The surface to cover here is a mixed one: a strand at the start of the target's chain, a turn between two neighboring strands, and one face of a helix. It belongs to a bacterial Gcn5-related N-acetyltransferase (GNAT) domain, a member of a large enzyme family that transfers acetyl groups from acetyl-CoA. Nothing described here has been made or tested in a laboratory; structures and binding effects alike are computed.

Target sequence: MEHMQIRMAMIDDLDAITSVEADCFPPAEAATKEEFARRIKAYGTHFWLLCEKGYEGEKLIAFVDGMVTDKKDLTDEMYENAELHDEGGAWQMIFGVSTLPAYRRNGYAEKLIRYVINDARAQDRTGIVLTCKESLIHYYEKFGFQKEGISESVHGGVTWYQMRLTF

Starting binder sequence: MSKSKKELREILQTIAIGLFKFAESVDNLLEALNASGKLTKSIFKIHREVNQGVNEIYQIVIRIMKEIKKM

Backbone model:
């Protein structure tokens, strides 16, 4: 018997998070283990994990992470400098939505994103900001995100579109 | 085979099953509240606290299971 549960990241999750990231993104886009360690330390309570719990232990299936800030737009500096996190800020940034390839198309990313939206509302945030590739714009529109245009971000050497969900 | 060791593992599995059914029931309540427009910020925060507690109990069960395997 197994149970899927959302919980917050702890430093002991570092290896699992790094492994899932490597399975989801090319090296140019993937965050490093050292970057994830800094993120967990700075804003682990904004690092949502979806875990499959069994009798022998649990498996990390998917995660969403991002800092809180008063800055309106998601910038490349935010990916690299976890110390920019401001717990009193208005905006929940989302840096990545990662789901193990074998577990995709089961609604797990949707479940996790809806949990993050509810959590940001419960924290009295103004909204959520993310960037995504053009192919995912309609996917995020289903959650109520609005496209704002091409981001100035050059992360991973690709074109990103900024999306905003305002509560 | 050690009868007492097998019985301890079965008790721990029963605890885990009960914990999973409890957690699933709480998740189902959250989903029902959300679908009916009754999911408040306070209820969501309480659900988040329940999830944390479930995870803590789960980790204890796993640690005990590992200790039994060493016997």
């Amino acid at each position: 018997m197994e149970h899927m549960q959302i919980r917050m990241a702890m430093i002991d999750d570092l290896d699992a998070i790094t492994s899932v990231e490597a399975d989801c993104f090319p090296p140019a886009e993937a965050a490093t283990k050292e970057e994830f360690a800094r993120r967990i330390k700075a804003y682990g309570t904004h690092f949502w994990l979806l875990c499959e719990k069994g009798y022998e232990g649990e498996k990390l299936i998917a995660f969403v992470d991002g800092m809180v800030t008063d800055k309106k737009d998601l910038t490349d500096e935010m990916y690299e400098n976890a110390e920019l996190h401001d717990e009193g800020g208005a905006w929940q940034m989302i840096f990545g939505v990662s789901t193990l390839p074998a577990y995709r198309r089961n609604g797990y990313a949707e479940k996790l994103i809806r949990y993050v939206i509810n959590d940001a509302r419960a924290q009295d945030r103004t909204g959520i900001v993310l960037t995504c590739k053009e192919s995912l714009i309609h996917y995020y529109e289903k959650f109520g995100f609005q496209k704002e245009g091409i981001s100035e971000s050059v992360h991973g050497g690709v074109t990103w579109y900024q999306m905003r969900l305002t509560f | 085979m050690s009868k007492s060791k097998k019985e301890l593992r079965e008790i721990l599995q029963t605890i885990a099953i009960g914990l999973f059914k409890f957690a699933e029931s709480v998740d189902n309540l959250l989903e029902a509240l959300n679908a009916s427009g009754k999911l408040t910020k306070s209820i969501f925060k309480i659900h988040r606290e329940v999830n944390q507690g479930v995870n803590e109990i789960y980790q204890i069960v796993i640690r005990i299971m590992k200790e039994i395997k060493k016997m």

The target's strand runs from about Glu2 to Met8, the turn centers on Tyr55, and the helix contributes Lys111 to Ala122. Greasy and aromatic patches sit among charges of both signs. The binder is a 71-residue minibinder that lays two helices across this surface. On helix 1, Phe20 covers Met1, His3 and the turn. On helix 2, Phe44 meets the target's helix, Asn51 meets the strand, and Tyr58 meets the turn. Each round makes several swaps at once in the parent, the best predicted design so far.

## Round 1: positions 20, 27 and 58

The swaps are F20Y and D27E on helix 1 and Y58G on helix 2. Together they make a far poorer predicted binder, so the parent stays. The parent's Tyr58 lies against target Lys53, Gly57 and Glu58, and its side chain hydrogen-bonds to the backbone of Gly54, Gly57 and Glu58. Gly58 reaches nothing. Tyr20 loses Met1 but gains a hydrogen bond to the backbone of Lys53, and Glu27 gains one to His3. Glycine has no side chain to replace tyrosine's contacts, which is probably part of the loss, though the three swaps are not separated.

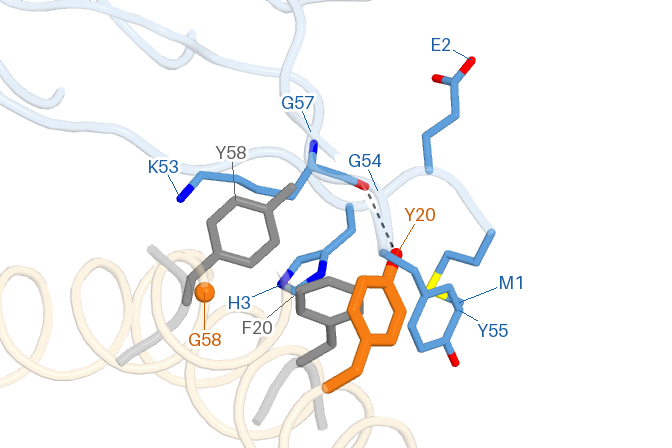
F20Y and Y58G near target residues Met1, His3, Lys53, Gly54, Tyr55 and Gly57, with the old side chains gray, the new ones orange and the target's residues blue. Throughout, dashed lines are the polar contacts of just the one model drawn; the text counts only contacts that most of the models share.

## Round 2: positions 4, 13, 17 and 31

S4E sits in the loop before helix 1; Q13E, I17E and E31D are on the helix itself. Predicted affinity is essentially unchanged, and the parent stays. Positions 4 and 31 do not reach the target with either residue. Glu13 keeps Gln13's contact with target Tyr55. Glu17 keeps Ile17's contacts with Met1 and Tyr55 and adds a hydrogen bond to Tyr55. With most contacts preserved, a flat result is unsurprising.

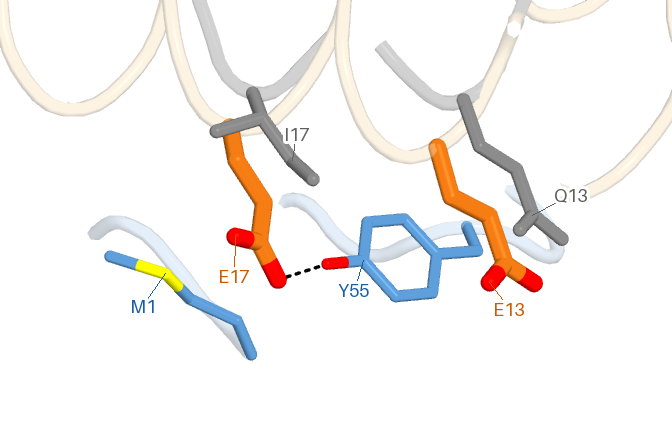
Q13E and I17E beside target residues Met1 and Tyr55.

## Round 3: positions 51, 54 and 58

N51Y, V54T and Y58F all fall on helix 2. Predicted binding is much weaker, so none is kept. Phe58 still covers Lys53, Gly54 and Gly57 but loses all three of Tyr58's hydrogen bonds to the turn's backbone. Tyr51 keeps its own backbone's hydrogen bond to Gln5 and spreads over Gln5, Ile6 and Tyr115, yet gives up Asn51's side-chain bond to the backbone of Ile6. Thr54 hydrogen-bonds to Gln5, which Val54 only touched. Phenylalanine lacks tyrosine's hydroxyl, so the lost hydrogen bonds likely contribute, but the swaps came together.

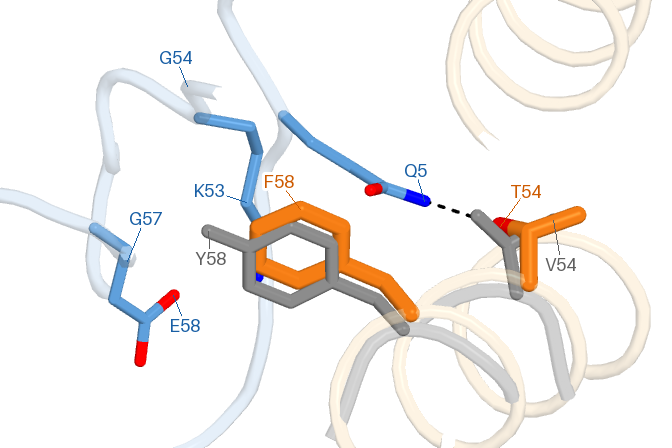
V54T and Y58F near target residues Gln5, Lys53, Gly54, Gly57 and Glu58.

## Round 4: positions 13, 16, 44 and 69

Helix 1 receives Q13N and A16R; helix 2 receives F44Y and K69M. The set is predicted to be very harmful, and the parent stays. The modelled complex is too uncertain for the new contacts to be read. In the parent, Gln13 and Ala16 touch target Tyr55, Phe44 covers Tyr115, Asn118, Asp119 and Ala122, and Lys69 forms a salt bridge with Glu56. Methionine is uncharged and cannot keep that salt bridge, a possible part of the loss; the rest remains unexplained.

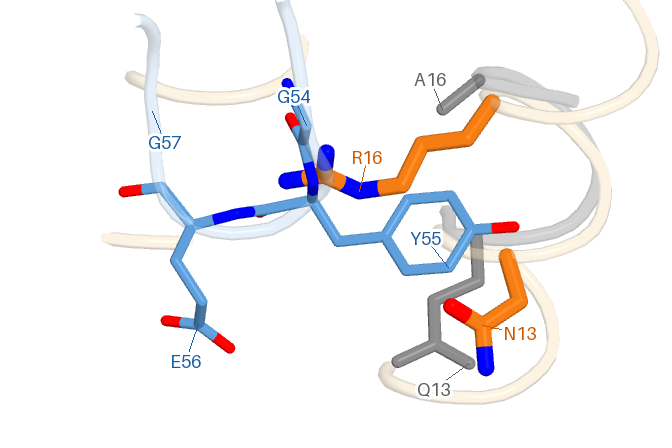
Q13N and A16R, with the variant laid onto the parent's pose, near target residues Gly54, Tyr55, Glu56 and Gly57.

## Round 5: positions 44, 47 and 59

All three swaps, F44H, H47V and Q59R, are on helix 2. The product is a poorer predicted binder, and the parent stays. His44 hydrogen-bonds to Asp119 and touches Ala122 and Gln123, but leaves Tyr115 and Asn118. His47 only grazes Tyr115, and Val47 misses it. Arg59 replaces a hydrogen bond to Glu58 with salt bridges to Glu58, Asp12 and Asp13, though it also sits near the target's Arg7. Histidine is smaller and more polar than phenylalanine, which may suit this patch less well, and the new salt bridges do not make up the difference.

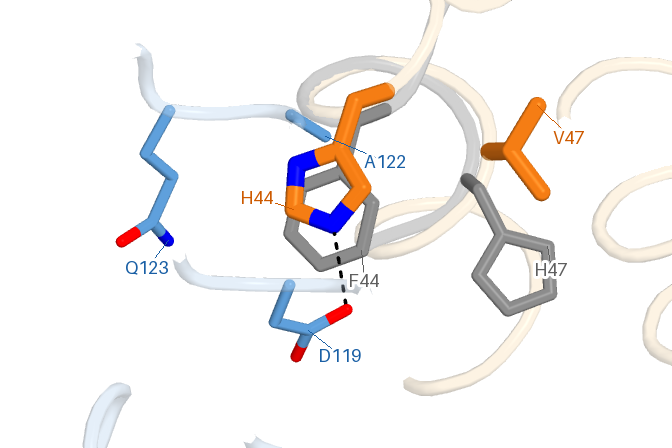
F44H and H47V, with the old binder laid onto the new pose, near target residues Asp119, Ala122 and Gln123.

## Round 6: positions 13, 17 and 34

Q13K, I17D and N34D all lie on helix 1. Predicted affinity is higher, and all three swaps carry forward in a new parent. Lys13 still rests on target Tyr55. Asp17 keeps Ile17's contacts with Met1 and Tyr55 and adds a hydrogen bond to Tyr55. Asp34 grazes Asn118, which Asn34 did not reach. A polar residue at 17 seems to suit Tyr55, but Glu17 made the same bond in round 2 without a gain, so the contacts do not fully explain this result.

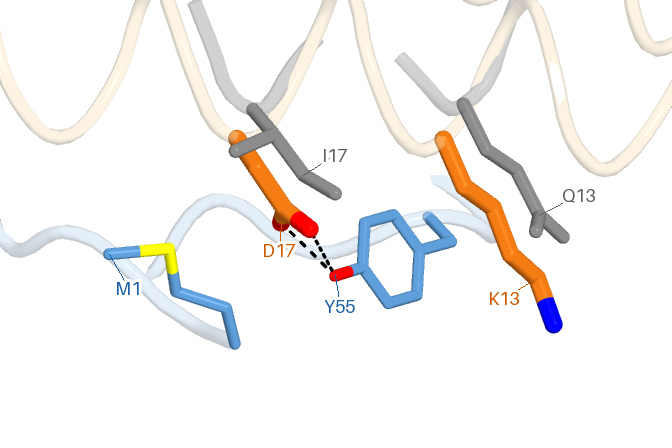
Q13K and I17D beside target residues Met1 and Tyr55.

## Round 7: positions 30, 48, 51 and 65

L30Y is on helix 1; R48K, N51D and M65R are on helix 2. The combination is a better predicted binder and becomes the parent, now seven swaps from the start. Leu30 touched nothing, whereas Tyr30 lies against target Tyr115 and hydrogen-bonds to Asn118. Lys48 keeps Arg48's salt bridge with Asp119. Asp51 keeps its backbone's hydrogen bond to Gln5, while its side chain bonds to Tyr115 instead of the backbone of Ile6. Arg65 keeps Met65's contact with Tyr55 and adds a salt bridge with Glu56. That pairing of opposite charges plausibly helps, but the credit is shared.

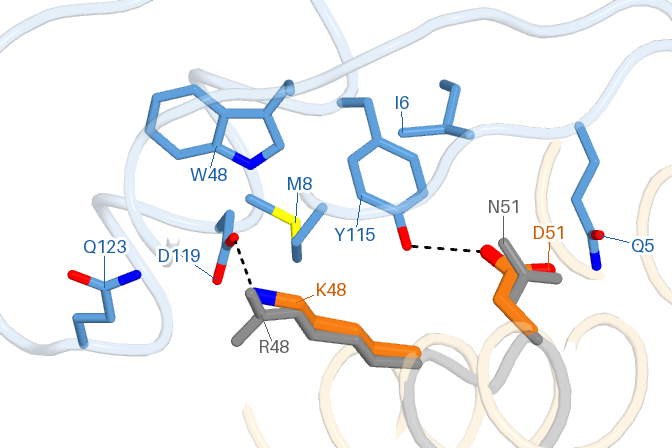
R48K and N51D near target residues Gln5, Ile6, Met8, Tyr115 and Asp119.

## Round 8: positions 24, 34 and 45

The swaps are E24D and D34F on helix 1 and K45H on helix 2. Predicted binding is far weaker, and the parent stays. Phe34 covers Arg114 and Tyr115 but loses Asp34's hydrogen bond to Asn118. Asp24 gains a hydrogen bond to His3, and His45 gains one to the backbone of Ala122. Meanwhile Leu12 and Lys13 lose Tyr55, and Asp17 loses Met1. Phenylalanine's side chain cannot hydrogen-bond to Asn118, which may matter, but the contacts leave the size of the drop unexplained.

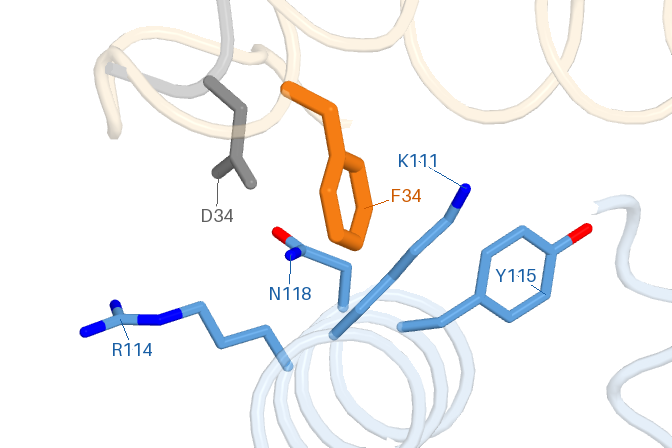
D34F, with the old binder laid onto the new pose, near target residues Lys111, Arg114, Tyr115 and Asn118.

## Round 9: positions 9, 14 and 62

R9L and T14S are on helix 1, and I62Y is near the end of helix 2. As a set they are predicted to be harmless but no improvement, so the parent stays. Arg9 only brushes target Tyr55, Leu9 misses it, and position 14 reaches nothing either way. Ile62 lightly touches Gly54, Tyr55 and Gly57; Tyr62 rests on Glu56 and Gly57. Leu12 loses Tyr55 while Gln59 gains a hydrogen bond to Glu58. Small gains and losses may simply cancel.

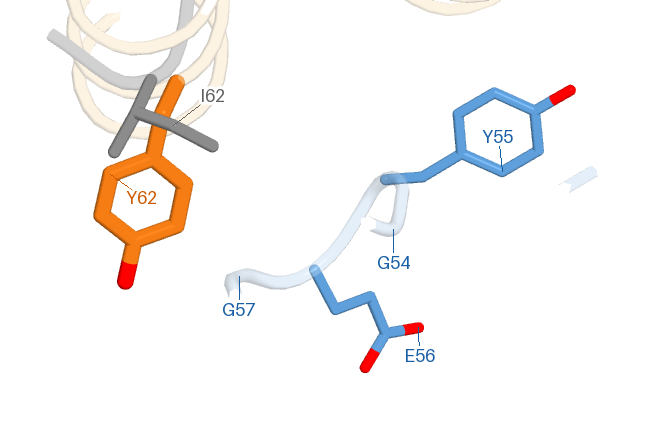
I62Y near target residues Gly54, Tyr55, Glu56 and Gly57.

## Round 10: positions 16, 20, 41 and 55

A16Y and F20W go into helix 1, K41R and N55E into helix 2. Predicted affinity barely moves, and the parent stays. Tyr16 covers Gly54 and Tyr55 and hydrogen-bonds to the latter's backbone. Trp20 keeps His3 but loses Met1, Lys53 and Gly54. Arg41 retains Lys41's salt bridge with Asp124. Glu55 pairs with Arg7 and Lys53, replacing Asn55's hydrogen bond to Lys53, but sits near Glu58. Its negative charge suits the first two and not the third, in keeping with a mixed result.

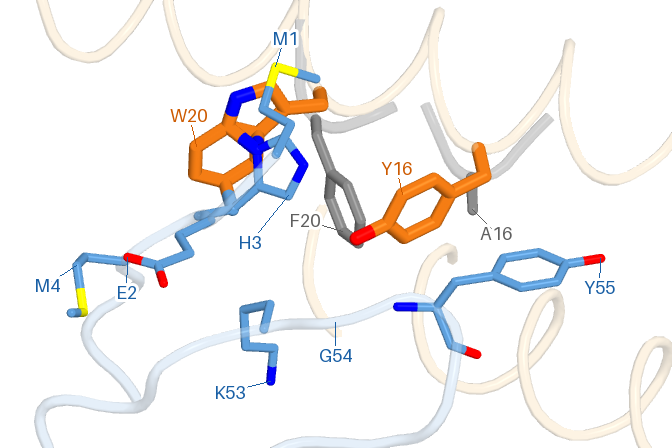
A16Y and F20W near target residues Met1, His3, Lys53, Gly54 and Tyr55.

## Round 11: positions 31, 44 and 65

E31Q is on helix 1; F44Y and R65W are on helix 2. This is a far poorer predicted binder, and the parent stays. Gln31 loses Glu31's salt bridge with target Lys111. Trp65 still touches Glu56 but loses both the salt bridge there and the contact with Tyr55. Tyr44 hydrogen-bonds to Asp119 and to the backbone of Tyr115 and Asp119, yet no longer rests on Tyr115's side chain. Two swaps remove a charge that had a partner, which likely contributes; Tyr44's added hydrogen bonds do not rescue the set.

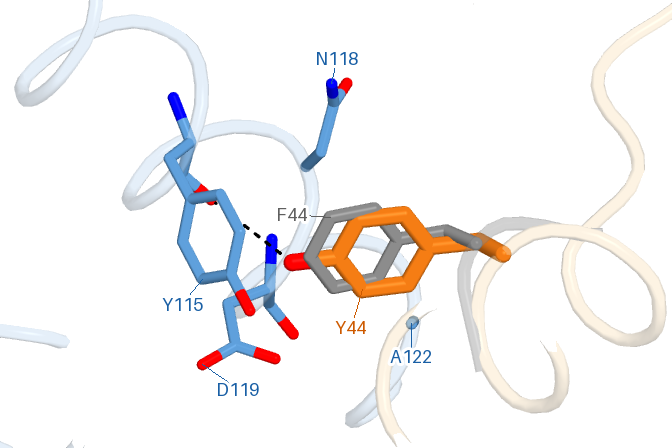
F44Y near target residues Tyr115, Asn118, Asp119 and Ala122.

## Round 12: positions 30, 44, 54 and 55

Y30Q is on helix 1, with F44S, V54S and N55D on helix 2. The set is predicted to be severely harmful, and the parent stays. Again the model gives no dependable arrangement from which to read new contacts. The parent has Tyr30 on Tyr115 and Asn118, Phe44 on Tyr115, Asn118 and Asp119, Val54 on Gln5, and Asn55 bonded to Lys53. Serine is probably too small to cover what Phe44 covers, but the four effects cannot be told apart.

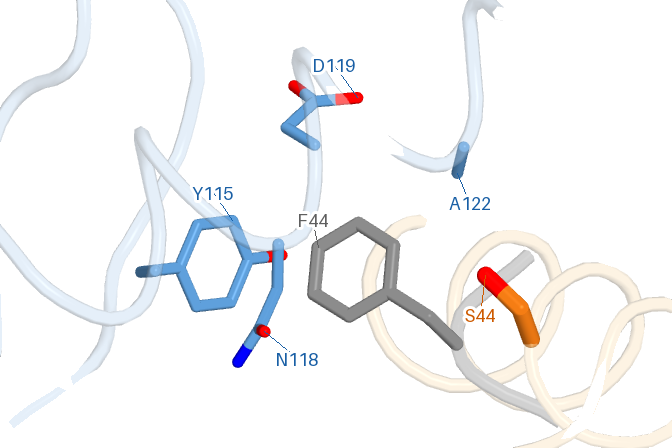
F44S, with the variant laid onto the parent's pose, near target residues Tyr115, Asn118, Asp119 and Ala122.

## Round 13: positions 17, 27, 48 and 55

D17E and D27E are on helix 1, K48E and N55L on helix 2. Predicted affinity is far lower, and the parent stays. Lys48's salt bridge with target Asp119 disappears, and Glu48 puts a second negative charge beside it. Leu55 touches Arg7 but loses the hydrogen bond to Lys53. Glu27 exchanges its bond to His3 for a salt bridge with Lys111, and Glu17 only skims Met1. Repulsion at Asp119 is a likely contributor, not an isolated cause.

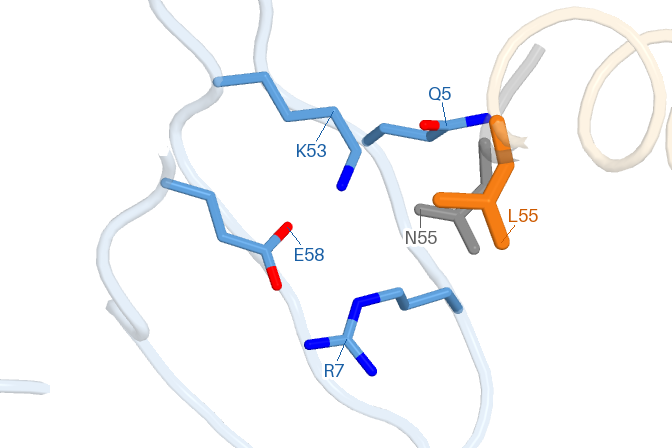
N55L near target residues Gln5, Arg7, Lys53 and Glu58.

## Round 14: positions 24, 30, 48 and 51

Helix 1 takes E24L and Y30F; helix 2 takes K48Y and D51E. Predicted binding is much weaker, and the parent stays. Phe30 still covers Tyr115 but loses the hydrogen bond to Asn118. Tyr48 moves onto Tyr115, giving up Met8 and the salt bridge with Asp119. Glu51 bonds to the backbone of Ile6 but loses Asp51's bonds to Gln5 and Tyr115. Leu24 rests on His3. Tyrosine offers no positive charge to Asp119, one plausible reason among several.

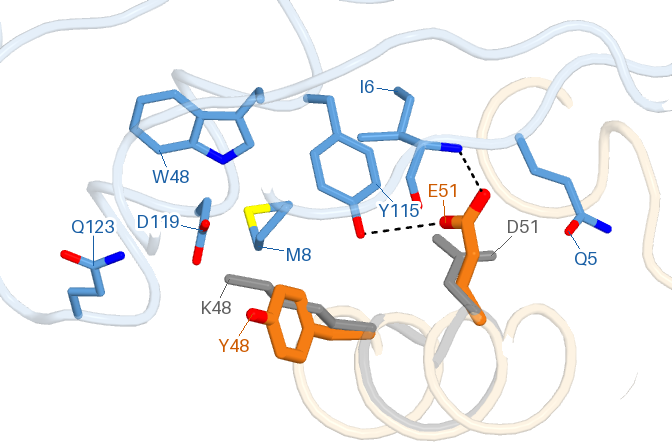
K48Y and D51E near target residues Gln5, Ile6, Met8, Tyr115 and Asp119.

## Round 15: positions 12, 20 and 58

L12Y and F20H are on helix 1, Y58N on helix 2. The outcome is a poorer predicted binder, and the parent stays. Asn58 only skims Lys53, losing Tyr58's cover and hydrogen bonds across the turn. His20 keeps Lys53 and Gly54 and bonds to the backbone of Met1, but no longer covers His3. Tyr12 replaces Leu12's contact with Tyr55 by a hydrogen bond to its backbone. Asparagine is probably too small to do tyrosine's job at 58.

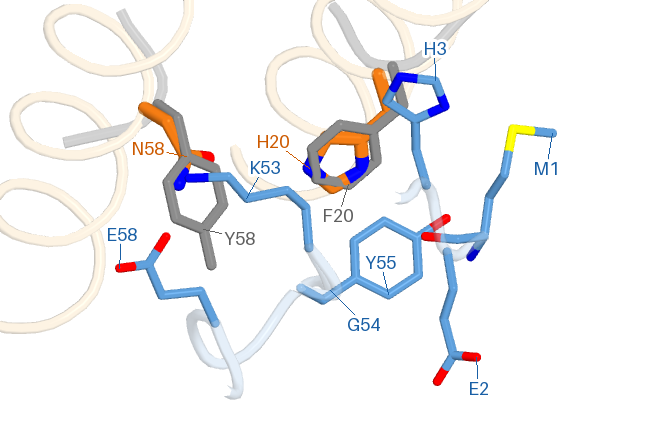
F20H and Y58N near target residues Met1, His3, Lys53, Gly54, Tyr55 and Glu58.

## Round 16: positions 21, 31 and 65

K21R and E31W are on helix 1, R65K on helix 2. Predicted affinity is far lower, and the parent stays. Trp31 spreads over Met4, Ile6, Leu50 and Lys111 and bonds to the backbone of Met4, but the salt bridge with Lys111 is gone. Arg21 loses Lys21's contact with Met1. Lys65 keeps both Tyr55 and the salt bridge with Glu56. Tryptophan has no charge to offer Lys111, which may outweigh its wider contact.

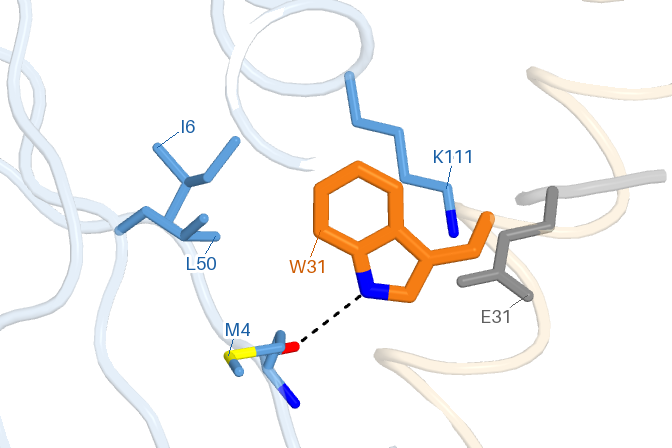
E31W, with the old binder laid onto the new pose, near target residues Met4, Ile6, Leu50 and Lys111.

## The design that leads

The best predicted design is the parent set in round 7, carrying Q13K, I17D, L30Y, N34D, R48K, N51D and M65R. Its predicted binding is far stronger than that of the start.

Final binder sequence: MSKSKKELREILKTIADGLFKFAESVDNLYEALDASGKLTKSIFKIHKEVDQGVNEIYQIVIRIRKEIKKM

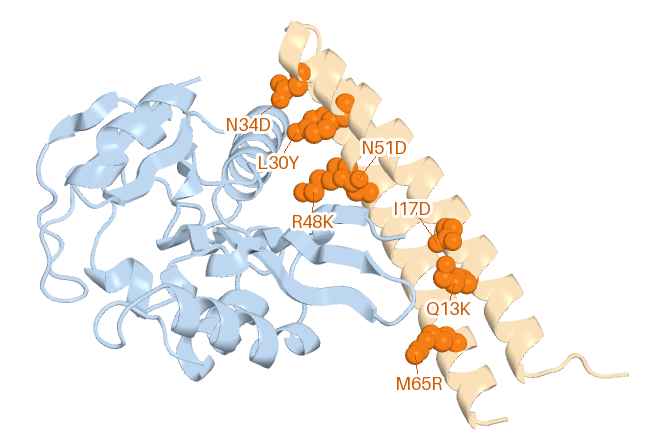
The whole final complex, with the target pale blue, the binder pale orange, and the side chains that differ from the start shown as orange spheres.

## What this target wants from a binder

The predictions favor two aromatic anchors on helix 2. Phe44 covers the target's helix, and every set replacing it with Tyr, His or Ser loses. Tyr58 covers the turn and bonds to its backbone, and sets with Gly, Phe or Asn there lose too. On helix 1, position 20 appears to want a large aromatic: Phe is kept, Trp appears in a neutral set, and Tyr and His appear in losing ones.

Around these anchors, charge should answer charge. The predictions favor a positive residue at 48 facing Asp119, Arg at 65 facing Glu56, and Glu at 31 facing Lys111. Tyr at 30 and Asp at 51 suit the area around Tyr115 and Asn118, and Asp at 17 suits the area around Met1 and Tyr55. Position 55 seems to prefer a polar residue that can engage Lys53, although Asp there sits in a losing set.

What to avoid is a negative charge beside Asp119, an uncharged residue where a salt bridge already stands, and a small one in place of an anchor. Extra contacts alone are no guide, as Trp31 shows. Since the swaps always came in groups, these remain leanings for each position, not proofs.